# Reshaping a minibinder for a stress-response barrel protein

A proline at the start of a target helix is the landmark of this site, its ring offering a small nonpolar surface for binder side chains to gather around. The target is a stress-response A/B barrel domain-containing protein from Lamiales, and its partner is a 93-residue minibinder. Every structure and binding effect here is computed, not measured.

Target sequence: MEGEVKHILLAKFKQGITEDQIEEYIKQYANLVNLVPSMKSFSWGKDVSIENLNEGYTHIFESTFESTQGIADYISHPDHVQYANTLLPQLEKVLVVDYKPTKVHL

Starting binder: DLEDERLSRSDVRTAELMLRFYEYFLRRAEEGGSSEDEQLVEAARLMREFLRNILEAAARGDSSNLKLLFRFAVRFFRAFVALLEEEERRRRQ

Initially, binder helix 2 lies against target Pro78 and Val81, a loop reaches target Lys14, and helix 3 spans the target's helices and strands. All replacements are in the binder, each variant building on the best design so far.

## Variant 1

Problem: Is Ser64→Asn with Phe76→Tyr a gain or a loss for binding?

Solution: A predicted loss. Binder Asn64 only grazes target Lys14, which serine hydrogen-bonded. Binder Tyr76 trades phenylalanine's contacts with target His80 and Ala84 for Ile75 and Val81, perhaps to accommodate its hydroxyl. Either replacement could be responsible.

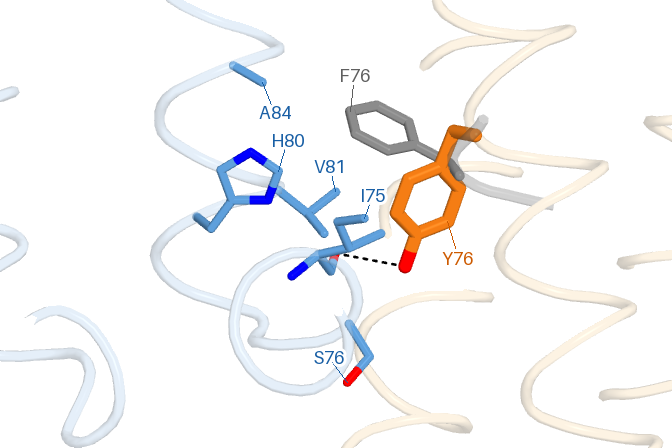
Phe76→Tyr near target Ile75, His80, Val81 and Ala84, with the old side chain gray, the new orange and target residues blue. These views use one predicted model apiece and draw its polar contacts as dashes; a bond that most other predictions lack is treated as absent in the text.

## Variant 2

Problem: Is Leu68→Met with Phe76→Ala an upgrade over the starting design?

Solution: No, it is a predicted downgrade, and the binder cannot be placed reliably. Binder Leu68 had rested on target Lys93 and Val94. Methionine is more flexible, and alanine removes the ring beside target His80, so both may loosen the fit.

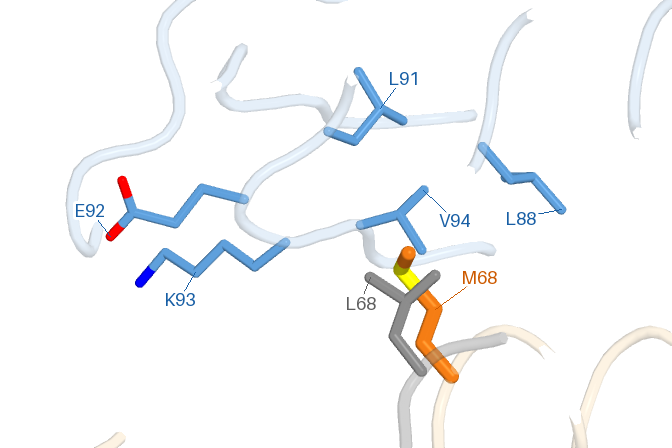
Leu68→Met beside target Leu88, Lys93 and Val94.

## Variant 3

Problem: Does Leu68→Ile with Leu83→Val gain or lose affinity?

Solution: It gains a great deal of predicted affinity, and both replacements carry forward. Binder Ile68 keeps target Val94 but releases Lys93. Binder position 83 moves from target Ser76 to Ala72, which binder Ala79 now also touches. Side chains branching close to the backbone may seat helix 3 better, though neither earns the credit alone.

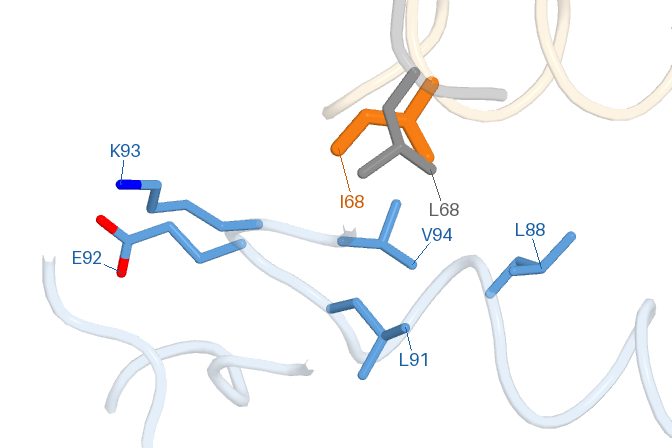
Leu68→Ile beside target Leu88, Lys93 and Val94.

## Variant 4

Problem: Would you call Leu46→Val with Ala79→Pro a gain or a loss?

Solution: A large predicted loss, with no dependable bound arrangement. Binder Leu46 had covered target Pro78, Val81 and Gln82, while binder Ala79 met target Ala72 and Ile75. Proline cannot donate a backbone hydrogen bond and probably distorts helix 3.

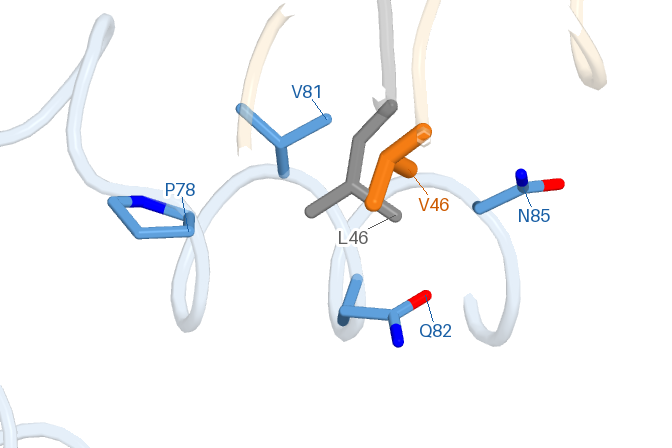
Leu46→Val near target Pro78, Val81 and Gln82.

## Variant 5

Problem: Is Phe76→Ala with Val83→Met an upgrade over the best design so far?

Solution: No, it is a steep predicted downgrade. Binder Phe76 lay against target Ile75, His80 and Ala84, whereas alanine hardly reaches Ile75, probably leaving a hollow. Binder position 83 shifts from target Ala72 to Asp73, a less natural partner for a nonpolar chain.

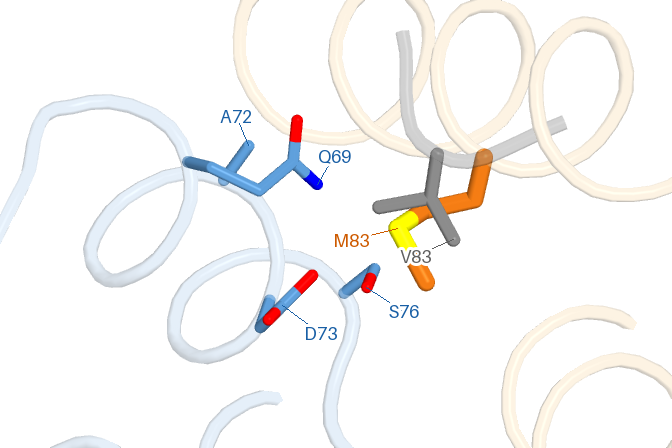
Val83→Met near target Ala72 and Asp73.

## Variant 6

Problem: Does Ser64→Gln with Arg75→Phe raise or lower affinity?

Solution: Computed affinity falls sharply, and the binder's placement becomes uncertain. Binder Arg75 had touched target Ile75 and formed a salt bridge with Asp98, which uncharged phenylalanine cannot do. The longer glutamine may also miss the loop's hydrogen bond to target Lys14.

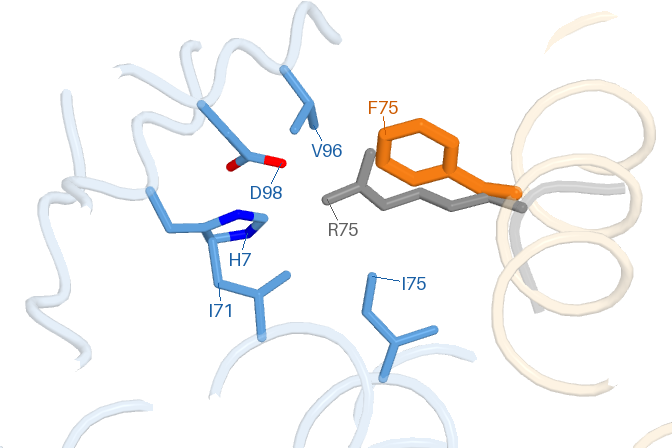
Arg75→Phe near target Ile75 and Asp98.

## Variant 7

Problem: In your view, is Glu42→Asp with Leu46→Gln a gain or a loss?

Solution: A loss, as modelled. Both helix 2 positions still touch target Pro78, and binder Gln46 also retains target Val81 and Gln82. Farther away, binder Val83 loses target Ala72. The contacts do not clearly explain this result.

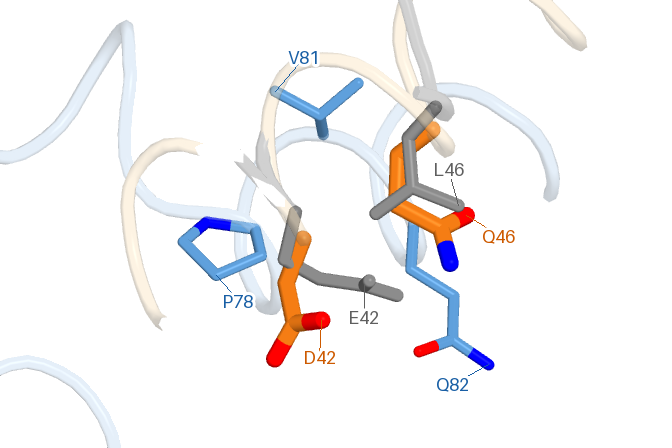
Leu46→Gln and Glu42→Asp near target Pro78, Val81 and Gln82.

## Variant 8

Problem: Does Asn65→Lys with Phe80→Pro upgrade binding?

Solution: No, a major downgrade is predicted, and no trustworthy complex emerges. Binder Asn65 had leaned on target Lys14 and hydrogen-bonded to the backbone of Leu88 and Leu91. Lysine there could repel target Lys14. Binder Phe80 only skimmed target Ser76, but proline may disrupt helix 3 itself.

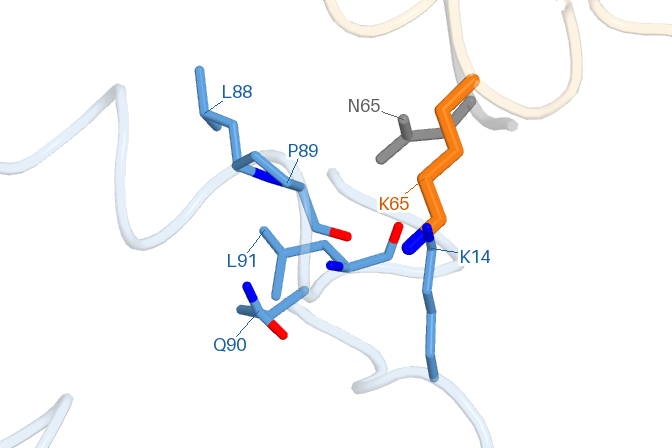
Asn65→Lys, laid onto the earlier design's pose, near target Lys14, Leu88 and Leu91.

## Variant 9

Problem: Does Phe50→Tyr with Arg75→Glu gain or lose affinity?

Solution: It loses predicted affinity heavily. Binder Tyr50 touches target Asn85 just as phenylalanine did, but binder Glu75 finds no stable partner. The salt bridge to target Asp98 disappears, and repulsion between these acidic side chains is a plausible contributor.

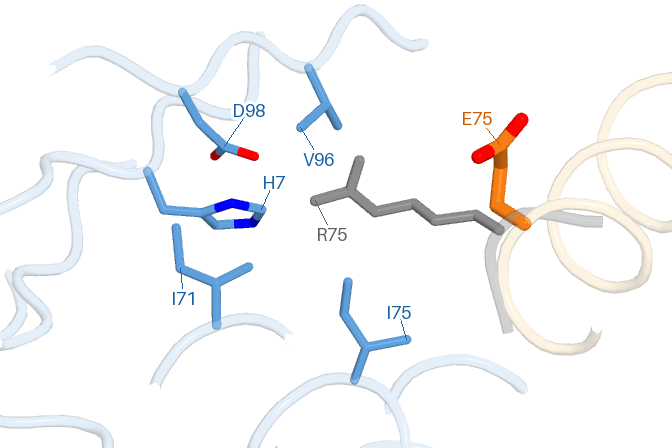
Arg75→Glu near target Ile75 and Asp98.

## Variant 10

Problem: Is Ala43→Ser with Ala82→Ile a gain or a loss?

Solution: A predicted gain, and both replacements carry forward. Where binder Ala43 touched target Pro78, serine hydrogen-bonds to the backbone of target Ser76. Binder Ile82 settles against target Ala72, which alanine scarcely reached. The new polar bond, the added nonpolar contact or both may help.

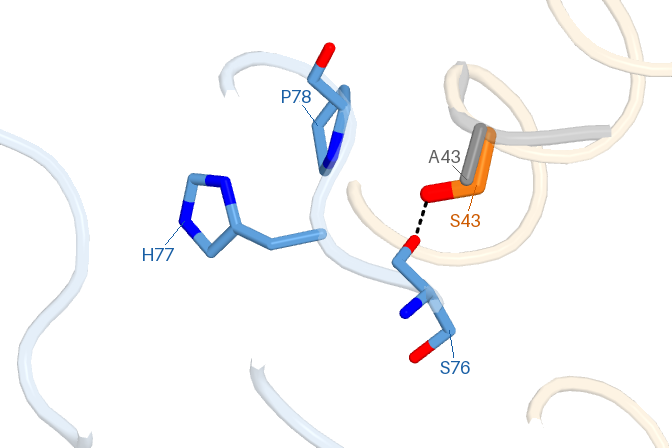
Ala43→Ser beside target Ser76, His77 and Pro78.

## Variant 11

Problem: Is Met47→Tyr with Phe76→Leu an upgrade?

Solution: No, it is a severe predicted downgrade, leaving the binding arrangement unresolved. Binder Met47 had fitted against target Ser76 and Val81, where a rigid ring may be too bulky. Binder Leu76 stays nonpolar but may not fill phenylalanine's space beside target His80 and Ala84.

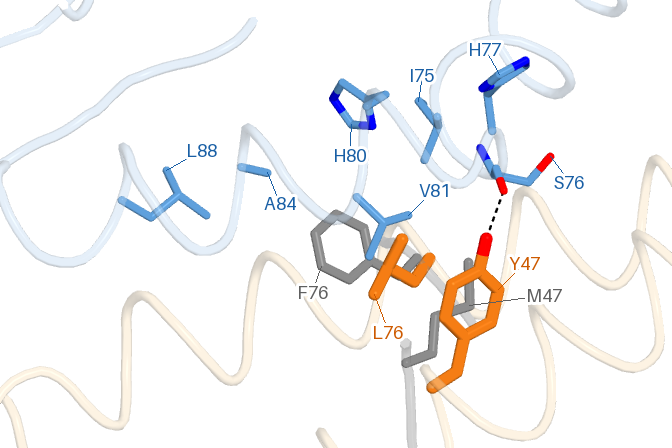
Met47→Tyr and Phe76→Leu near target Ser76, His80, Val81 and Ala84.

## Variant 12

Problem: What does Gln39→Thr with Ser43→Leu do to affinity?

Solution: Predicted affinity drops greatly, with no reliable placement. Binder Gln39 had hydrogen-bonded to target His77, which the shorter threonine may not reach. Leucine lacks the hydroxyl that binder Ser43 offered the target backbone, and may crowd that spot.

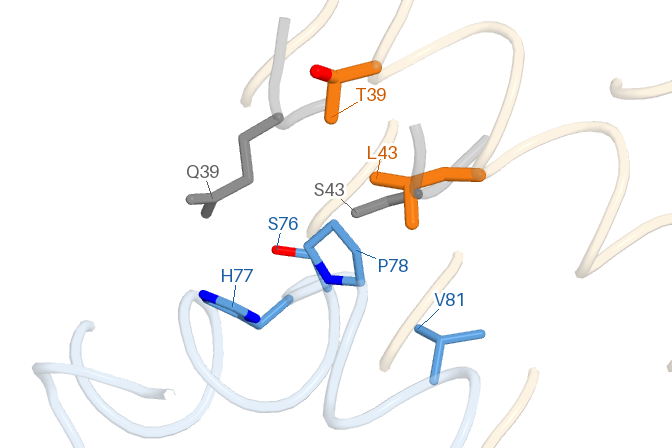
Ser43→Leu and Gln39→Thr near target Ser76, His77 and Pro78.

## Variant 13

Problem: Would you judge Leu46→Phe with Ile68→Pro a gain or a loss?

Solution: A large computed loss, without a credible bound structure. Proline probably disturbs helix 3 where binder Ile68 met target Val94. Phenylalanine could also overfill leucine's place against target Pro78 and Val81.

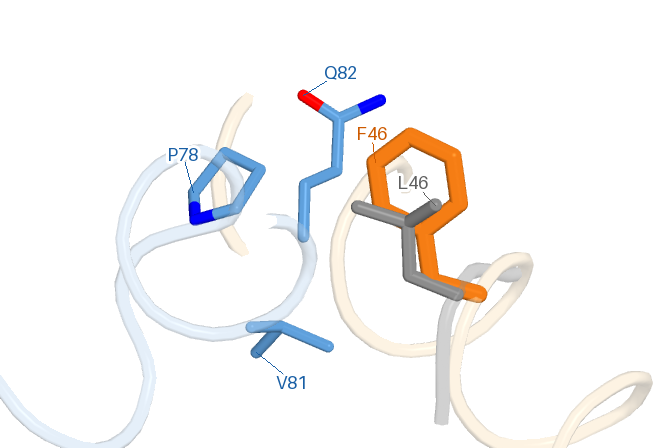
Leu46→Phe near target Pro78, Val81 and Gln82.

## Variant 14

Problem: Is Gln39→Thr with Leu46→Ala an upgrade over the best design so far?

Solution: No, it is a predicted sideways move and is not kept. Binder Thr39 loses the bond to target His77 but still touches Pro78, while binder Ala46 retains only target Val81. New contacts, including binder Ile68 with target Leu88, may compensate. Because threonine is tolerated here, binder Leu43 becomes the likelier cause of variant 12's loss.

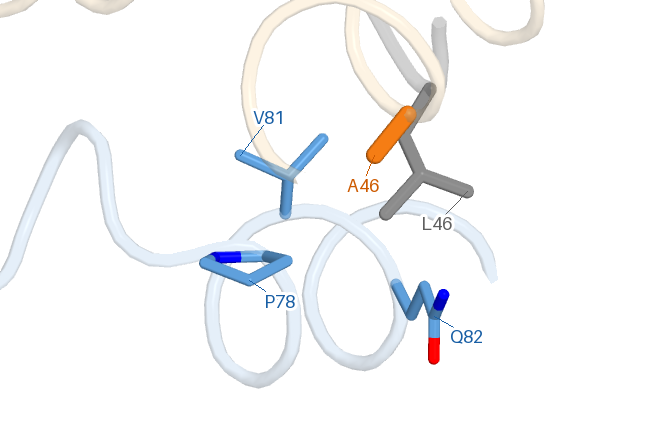
Leu46→Ala near target Pro78, Val81 and Gln82.

## Variant 15

Problem: Does Ser43→Gly with Phe50→Ser gain or lose affinity?

Solution: Neither; predicted affinity is roughly conserved, and the pair is set aside. Binder Gly43 gives up the hydrogen bond to target Ser76, while binder Ser50 makes one to target Asn85 in place of the ring contact. These effects may cancel, or both may be small.

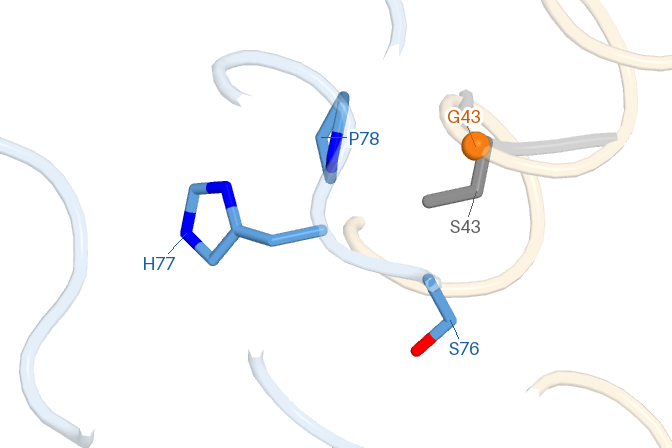
Ser43→Gly beside target Ser76, His77 and Pro78.

## Variant 16

Problem: Is Glu42→Leu with Phe50→Leu a gain or a loss?

Solution: The prediction is a wash, so neither is kept. Binder Leu42 rests on target Pro78 as glutamate did, suggesting that this contact needs no charge. Binder Leu50 only brushes target Asn85, where phenylalanine made fuller contact.

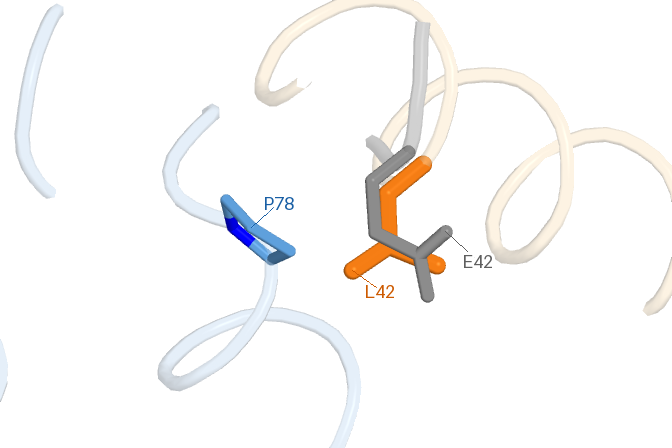
Glu42→Leu beside target Pro78.

## What this target wants

The best design overall is variant 10, carrying Ala43→Ser, Leu68→Ile, Ala82→Ile and Leu83→Val. It is predicted to bind far better than the starting design.

Final binder: DLEDERLSRSDVRTAELMLRFYEYFLRRAEEGGSSEDEQLVESARLMREFLRNILEAAARGDSSNLKILFRFAVRFFRAFVIVLEEEERRRRQ

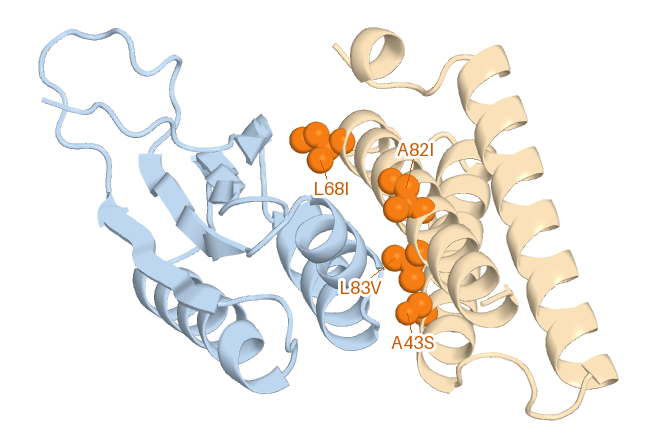
The final complex, with the target pale blue, the binder pale orange and side chains that differ from the start as orange spheres.

Since replacements come in pairs, preferences at single positions remain inferences. The predictions favor a largely nonpolar face on binder helix 3: Ile68 and Phe72 against target Val94, binder Phe76 against target Ile75, His80 and Ala84, and branched binder Ile82 and Val83 against target Ala72.

They also favor polar anchors: positive binder Arg75 opposite target Asp98, binder Ser64 bonding to target Lys14, and binder Asn65 bonding to the backbone of target Leu88 and Leu91. Binder helix 2 appears to suit a small residue at 43 and flexible methionine at 47, while positions 39, 42, 46 and 50 tolerate some replacements.

The predictions argue against proline in binder helix 3, bulk at position 43, removal of the positive charge at 75, and exchanging the binder's Phe76 for tyrosine, leucine or alanine.